A phenylalanine on one of the target's helices sits amid valine, leucine and isoleucine side chains, forming a nonpolar patch with charged residues around its rim. The target is a PIN family toxin component of a toxin-antitoxin system from Acidobacteriota, and the binder is a three-helix miniprotein of 75 residues. All structures and binding outcomes here come from computer prediction, with nothing measured.

Target sequence: MRFTLDSNILVRAVTSPHGPALRVLDTVLGAHALVLSRFILDEVERVLLYPRLQARYRITPKEAARFAGSLADASHLVEPVVVRPIVLSDPDDDPVLYTAVDGKADVLCTRNIQHCAAPEVRSFCAERGIRVMTDLDVLHDLLGGG

Starting binder: NELKKLVEEAHRSFFLVLILHIEAAAGKGTREIYERLRSELFKYAEFFERYMSEEFDREPEEIAREIFGEESDDQ

Structure prediction before any mutation:
Amino acid sequence: MRFTLDSNILVRAVTSPHGPALRVLDTVLGAHALVLSRFILDEVERVLLYPRLQARYRITPKEAARFAGSLADASHLVEPVVVRPIVLSDPDDDPVLYTAVDGKADVLCTRNIQHCAAPEVRSFCAERGIRVMTDLDVLHDLLGGG
Amino acid sequence: NELKKLVEEAHRSFFLVLILHIEAAAGKGTREIYERLRSELFKYAEFFERYMSEEFDREPEEIAREIFGEESDDQ
């Protein structure tokens, strides 16, 4: 299967190693295809250097860049084209949605359910064979039982 | 104090192992190296499950919710 992992999943793989995000990332890396974009990776890099995270984890700019670079190397990178706004409640999420669309993802994995799992967004994705799921959803529904 | 320092040091090591694991998945190593890194990665995950499910677990999730604008369940 092809998975697009949103930045809030990729960051959680670093900050909460015992949580579902790391397990999803590992399973996708080992058994599936990871579909990402520079937009997602730039956000991951920026968020890892957010002051509260930097103070808590002491992540350097070089380390954050290496993490983002490793994900780029391990993924199918797309440059999403936002042909029209779909995530109207937060248009900054459209590049993430179109990463999944343009990359022909089967799953868009995100914690941003209030915007990216809204009925109209879910319908748009379903028409294209894309399921919108949290990392918990993926762990329980796809990795634990099919 | 001592436990907090140990957890912080373990997390720095975990992050390096995670980066190496992803690089190996991208083909920058052998399958044997990939499997070895994966094994080490989940030893760290098990360690954090024991300790971060206590006092240290709430802050990372609170920070993530704040950064990404996610709804907070409770104050």

That phenylalanine is target Phe67, and the binder's first helix lies across it and target Val14. The second helix passes target Leu22 and Asp26, while the third reaches target Val47 and several arginines. Edits are always to the binder, and each candidate is built on and compared with the reference, the best design so far.

## Candidate 1

After Ile19 to Phe, Ile22 to His, Pro60 to Phe and Gly69 to Ala, predicted affinity is far lower. In the reference, both first-helix isoleucines rest against target Phe67, and Pro60 meets target Tyr57. Bulkier or more polar replacements may fit poorly there, but the candidate has no reliable placement on the target, so its contacts cannot be read.

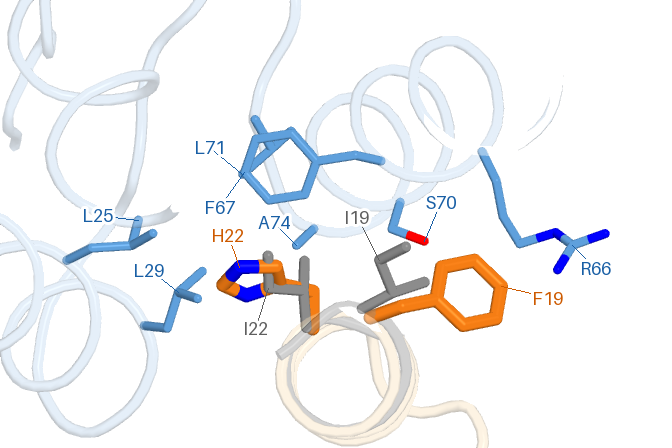
Ile22 to His and Ile19 to Phe near target Arg66, Phe67 and Leu71, with old side chains gray, new ones orange and target residues blue. The close-ups each come from a single predicted structure, whose polar contacts are dashed; only those that persist from model to model count as bonds in the text.

## Candidate 2

Carrying Leu16 to Met, Leu18 to Ile, Ala45 to Gly and Phe48 to Lys, the modelled complex appears much less stable. First-helix position 18 trades target Phe67 for target Leu22, second-helix Lys48 abandons target Pro17, and binder His11 loses its hydrogen bond to the backbone of target Val14. Several nearby contacts suffer together, leaving the blame unassigned.

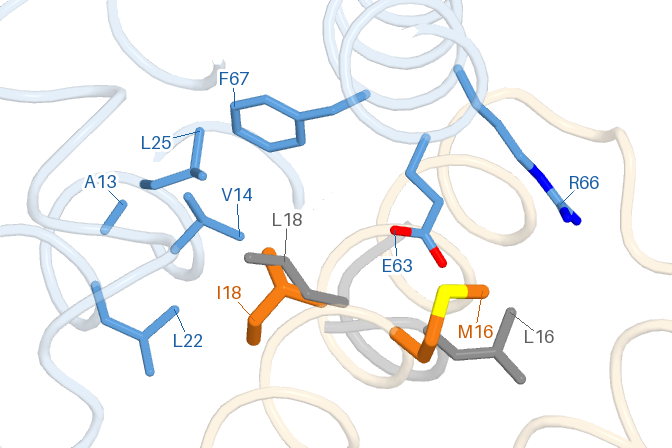
Leu18 to Ile and Leu16 to Met near target Val14, Leu22, Arg66 and Phe67.

## Candidate 3

For Leu18 to Ile, Ala26 to Gly, Ala45 to Met and Glu66 to Val, computed affinity is severely compromised. The binder shifts, and Ile18 touches target Leu22 in place of target Val14 and Phe67. Gly26 only grazes target Asp73 and Ala74, and Val66 cannot keep the salt bridge to target Arg52. Met45 gains contact with target Pro17 and Leu22, evidently without making up the difference.

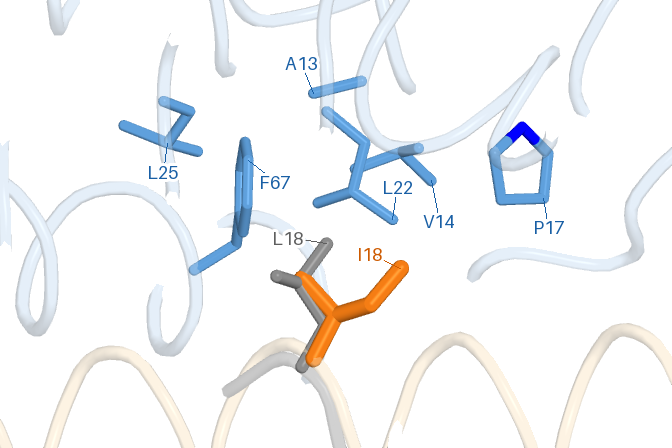
Leu18 to Ile among target Val14, Leu22 and Phe67.

## Candidate 4

The predicted verdict on Glu8 to Lys and Phe15 to Trp is essentially unchanged binding. On the first helix, Trp15 keeps the old ring's contacts, including target Val14, Ile59 and Phe67, reaches target Leu48 and hydrogen-bonds to target Glu63. Position 8 stays peripheral. There seems to be room for a larger ring, but the edits are not kept.

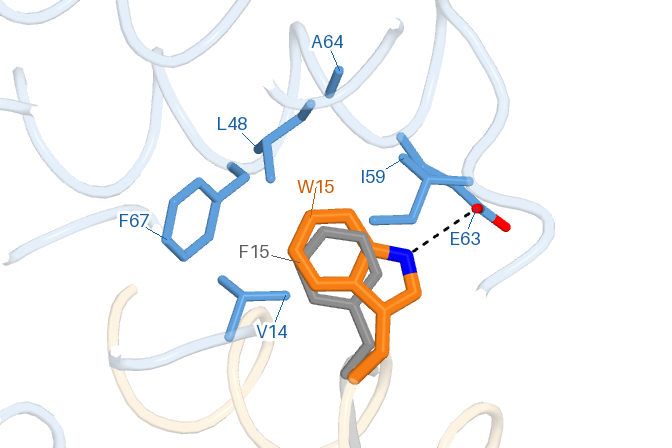
Phe15 to Trp beside target Val14, Leu48, Ile59, Glu63 and Phe67.

## Candidate 5

The expectation is that Tyr34 to His with Arg38 to Lys weakens binding. Both sit on the second helix. Lys38 preserves the salt bridge to target Asp26, while His34 loses the tyrosine's light touch on target Asp26, Leu29 and Gly30. Either that touch or arginine's broader charged group may matter more than the contacts suggest.

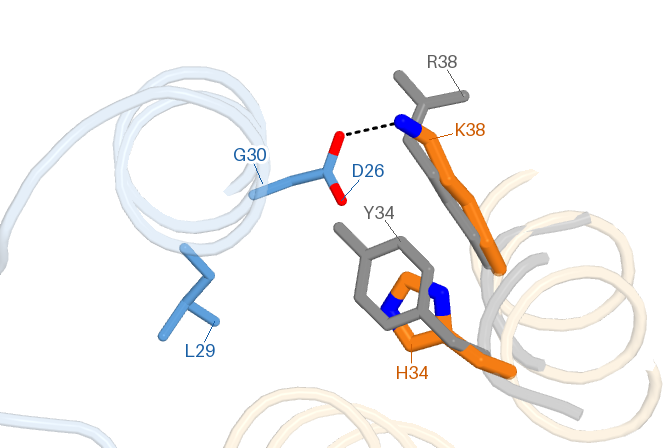
Arg38 to Lys and Tyr34 to His near target Asp26, Leu29 and Gly30.

## Candidate 6

Engineered into the reference, Glu8 to Ala, His11 to Phe, Ala25 to Asp and Phe42 to Ala greatly loosen predicted binding. No trustworthy arrangement of the complex emerges. Phenylalanine cannot supply the hydrogen bond from His11 to the backbone of target Val14, and Asp25 brings charge where alanine met target Leu29. Both are plausible costs.

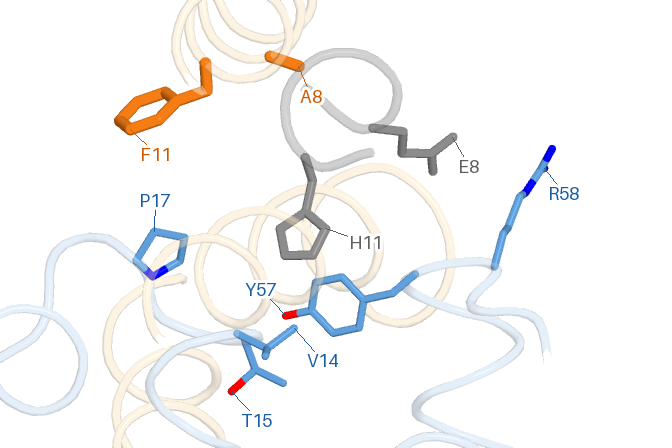
His11 to Phe and Glu8 to Ala, with the candidate laid onto the reference pose, near target Val14, Tyr57 and Arg58.

## Candidate 7

After Phe14 to Ile and Glu71 to Gln, predicted affinity is lower. The first-helix ring spans target Val14, Pro17 and Leu22, whereas isoleucine reaches only the proline. Position 71, in the tail, brushes target Gln114 either way, so the lost nonpolar coverage is the likelier cause.

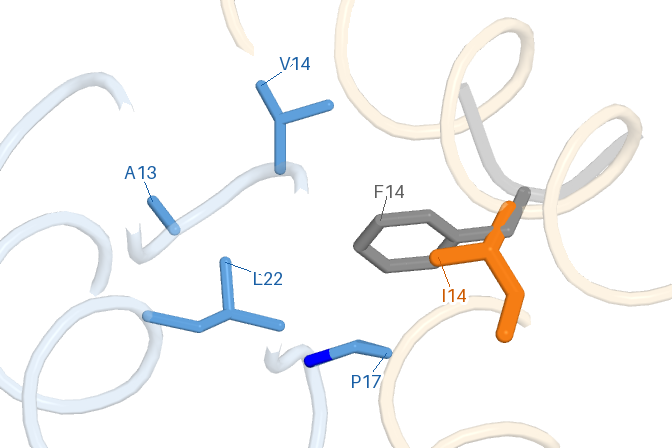
Phe14 to Ile near target Val14, Pro17 and Leu22.

## Candidate 8

Carrying Phe42 to Ile and Ala45 to Gly, the modelled complex appears about as stable as the reference. Second-helix Phe42 lies against target Leu22, Arg23 and Asp26, and isoleucine holds none of these. Position 45 remains marginal. A sizeable contact can apparently go at little cost, though the edits are not adopted.

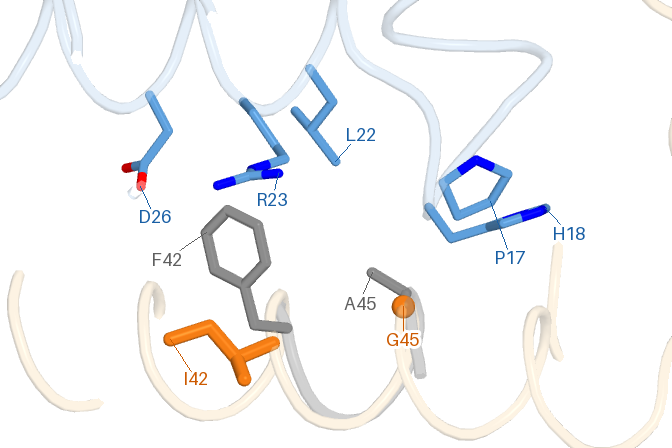
Phe42 to Ile and Ala45 to Gly near target Pro17, Leu22, Arg23 and Asp26.

## Candidate 9

For Phe14 to Leu, Phe42 to Tyr, Phe48 to Tyr and Phe68 to His, computed affinity drops steeply. Third-helix Phe68 nestles among target Ser7, Asn8, Val11 and Val47, but the more polar histidine finds no lasting partner, and the binder moves. Leu14 retains only target Pro17, which Tyr48 leaves. A new hydrogen bond from Tyr42 to target Asp26 does not offset these scattered losses.

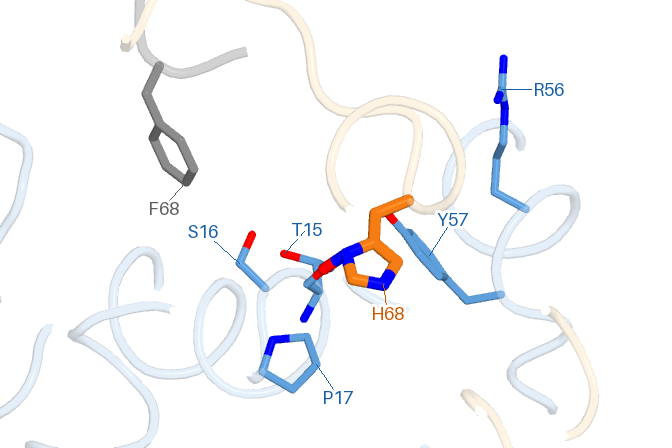
Phe68 to His, with the old binder laid onto the new pose, near target Thr15, Pro17, Arg56 and Tyr57.

## Candidate 10

The predicted verdict on Phe42 to Gln and Pro60 to Glu is much the same binding. Glu60, on the third helix, hydrogen-bonds to target Thr15 and Tyr57 and forms a salt bridge with target Arg56, while Gln42 drops the ring's contacts. Gain and loss may cancel, or both may be small. The reference stands.

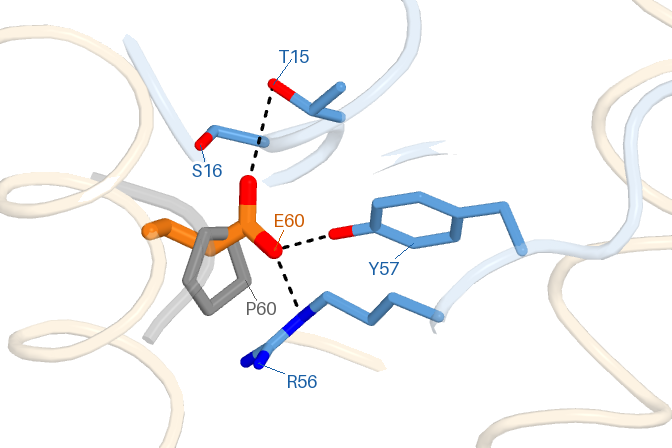
Pro60 to Glu beside target Thr15, Arg56 and Tyr57.

## Candidate 11

Ala26 to Leu with Ile67 to Val is expected to weaken binding. Leu26 meets target Asp73 and Ala74 just as alanine does. Third-helix Val67, a carbon smaller than isoleucine, keeps target Val47 and Tyr50 but loses target Leu53. An underfilled nonpolar contact is one reasonable explanation, and crowding at position 26 another.

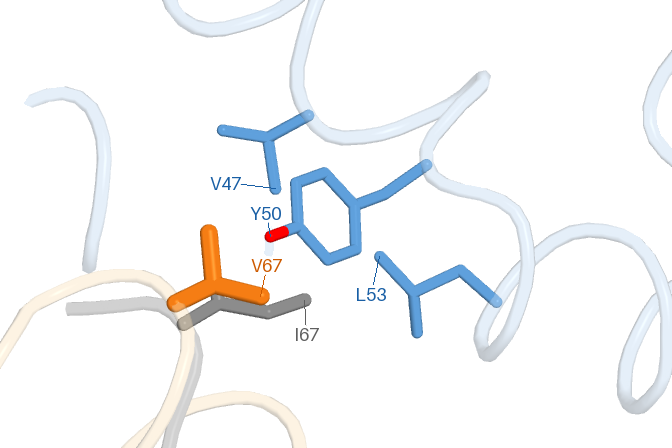
Ile67 to Val against target Val47, Tyr50 and Leu53.

## Candidate 12

Introduced together, Phe15 to Asn, Ala26 to Ser, Lys28 to Arg and Phe56 to Met roughly preserve predicted binding. Asn15 exchanges the ring's broad contact around target Phe67 for a hydrogen bond to the backbone of target Tyr57. The other edited positions keep their partners, and binder Glu9 gains a salt bridge to target Arg58. These polar gains may compensate for the missing ring. Nothing is carried forward.

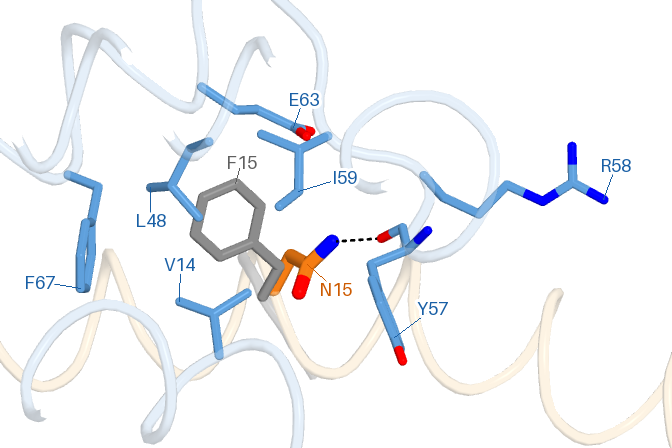
Phe15 to Asn near target Val14, Tyr57, Ile59 and Phe67.

## Candidate 13

After Leu18 to Val and Ile63 to Phe, predicted affinity is far lower. Val18 still meets target Val14 but falls short of target Phe67, while third-helix Phe63 keeps target Arg52 and Leu53. As with Ile18, a side chain that branches close to the backbone loses Phe67. That suggests leucine's shape matters, although position 18 never changes alone.

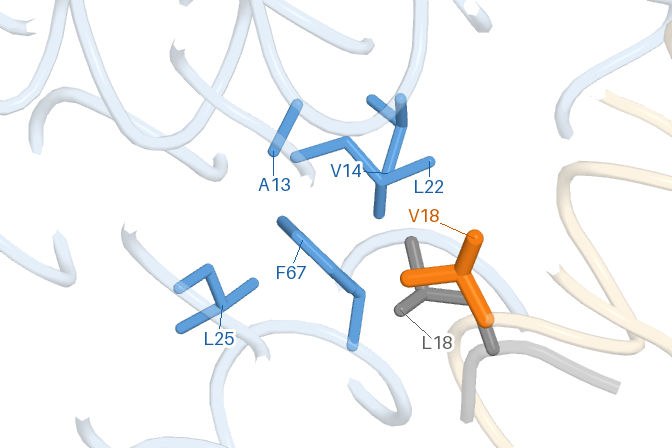
Leu18 to Val near target Val14, Leu22 and Phe67.

## Candidate 14

Carrying Asp57 to Lys, Glu62 to Asp, Glu66 to Lys and Asp73 to Ser, the modelled complex appears more stable, and this becomes the reference. On the third helix, Lys57 still touches target His18 without the hydrogen bond, and Lys66 lies against target Arg52 without the salt bridge. Positions 62 and 73 stay clear of the target.

Binder His11 gains target Pro17, and binder Pro60 gains target Thr15 and Arg56. Reducing the negative charge of this acidic stretch may help it settle, but the contacts do not clearly explain the improvement.

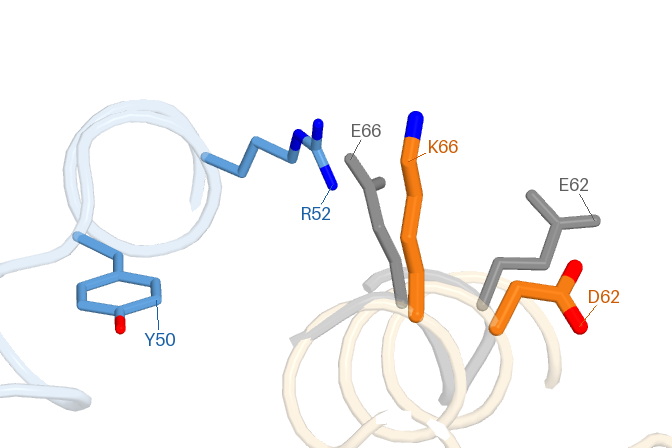
Glu66 to Lys and Glu62 to Asp near target Tyr50 and Arg52.

## Candidate 15

For His11 to Glu and Leu41 to Trp, computed affinity is badly compromised. Glu11 pairs with target Arg56, giving up the backbone hydrogen bond to target Val14 and contact with target Pro17 and Tyr57. Second-helix Trp41 keeps target Leu22 and adds target Asp26. The salt bridge looks a poor substitute for histidine's fit, though tryptophan's bulk could contribute.

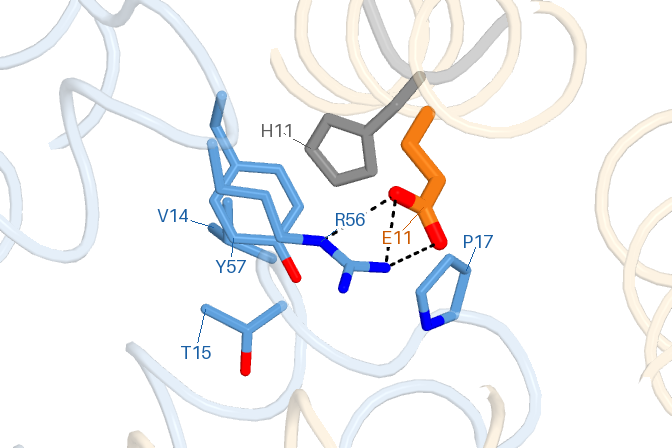
His11 to Glu near target Val14, Pro17, Arg56 and Tyr57.

## Candidate 16

The predicted verdict on Phe48 to Leu and Phe56 to Glu is improved binding, and both edits enter the reference. Leu48 maintains the contact with target Pro17. Third-helix Glu56 keeps a backbone hydrogen bond to target Arg56 while shedding the ring's contact with it, and binder Glu9 pairs with target Arg58. An acid may suit this arginine-rich rim, although Glu56 itself shows no salt bridge.

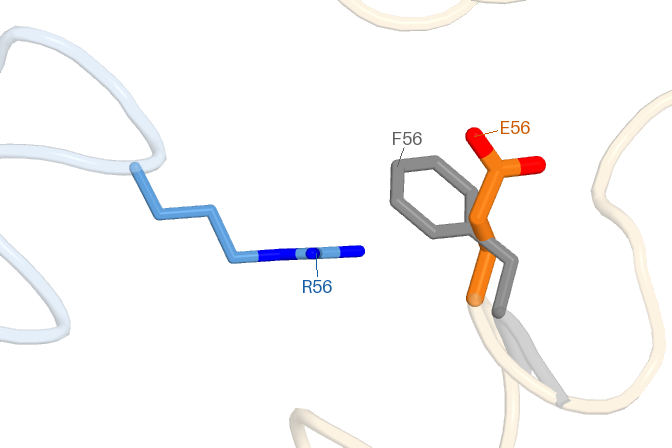
Phe56 to Glu beside target Arg56.

## Candidate 17

Ala26 to Lys, Leu48 to Phe, Glu49 to Pro and Phe68 to Trp are expected to weaken binding greatly. Each position keeps its partners, and Trp68 even adds hydrogen bonds to target Ser7 and Glu43. Elsewhere, binder Lys57 leaves target His18. Proline may distort the second helix, or the larger side chains may crowd, but the contacts hardly account for such a fall.

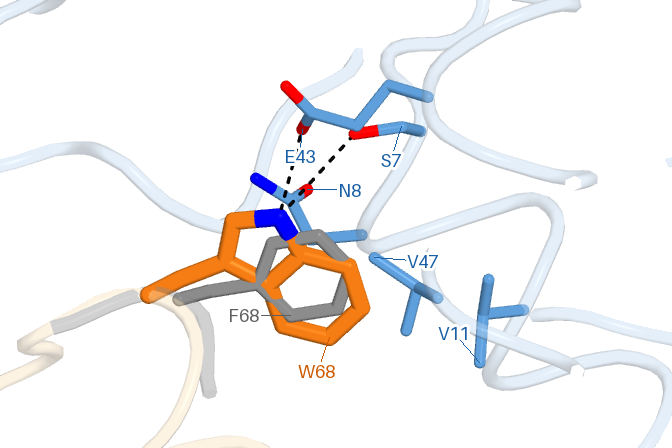
Phe68 to Trp among target Ser7, Asn8, Val11, Glu43 and Val47.

## Candidate 18

Built into the reference, His21 to Phe and Ile33 to Glu leave predicted binding about level. First-helix Phe21 replaces a hydrogen bond to target Asp26 with contact against it and target Leu29, apparently an even trade. Position 33 stays off the interface. Neither edit is retained.

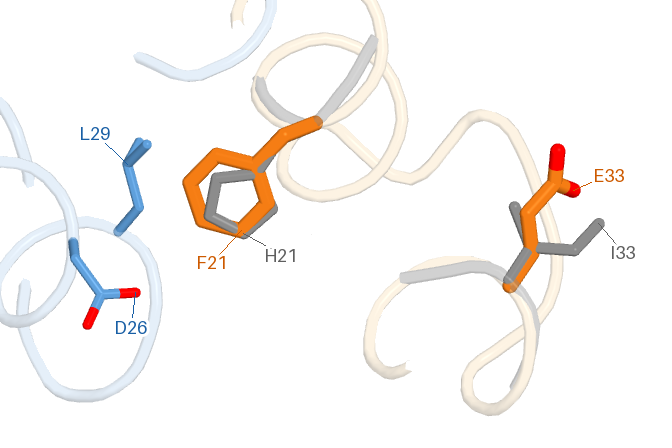
His21 to Phe and Ile33 to Glu, shown with target Asp26 and Leu29.

## Candidate 19

After Tyr34 to Asp and Phe42 to Lys, predicted affinity is lower. Neither new side chain holds on to the target. Since Phe42 is replaced without clear cost in candidates 8 and 10, suspicion leans toward position 34, where the tyrosine is lost and an acid arrives near target Asp26.

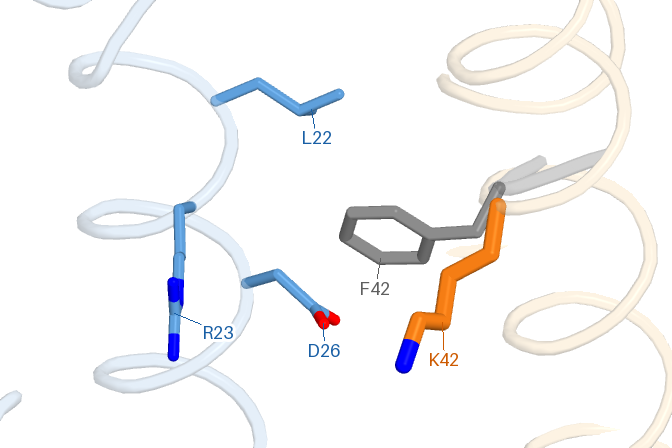
Phe42 to Lys near target Leu22, Arg23 and Asp26.

## What the target wants

The best design overall is candidate 16, with a confidently modelled interface and better predicted binding than the start. It carries Phe48 to Leu, Phe56 to Glu, Asp57 to Lys, Glu62 to Asp, Glu66 to Lys and Asp73 to Ser.

Final binder: NELKKLVEEAHRSFFLVLILHIEAAAGKGTREIYERLRSELFKYAEFLERYMSEEEKREPEDIARKIFGEESSDQ

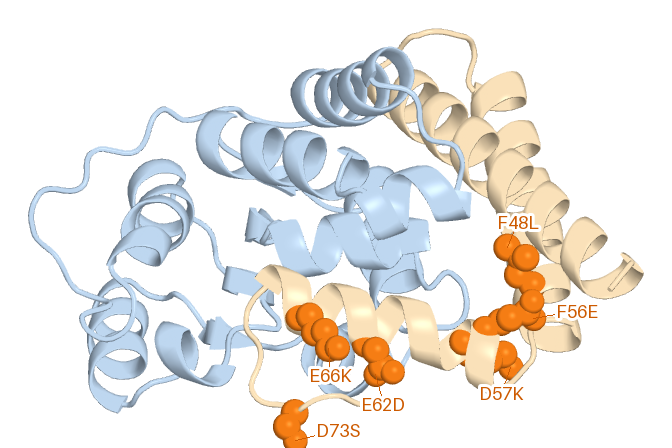
The whole final complex, with the target pale blue, the binder pale orange and side chains that differ from the start as orange spheres.

The predictions favor a well-fitted nonpolar first helix, with binder Phe14, Leu18, Ile19 and Ile22 covering the surface around target Val14, Leu22 and Phe67. They also favor binder His11, which hydrogen-bonds to the target's backbone, and binder Ile67 and Phe68 around target Val47. Because edits come in groups, these assignments are inferences.

Binder position 48 does well with leucine, and the third helix accepts charge changes, including an acid near target Arg56. Binder positions 15, 21, 42 and 60 tolerate some quite different side chains.

The predictions argue against isoleucine or valine at binder position 18, smaller side chains at 14 and 67, and replacing binder His11, Tyr34 or Phe68. They give no reason to trade a snug central contact for an extra hydrogen bond or salt bridge.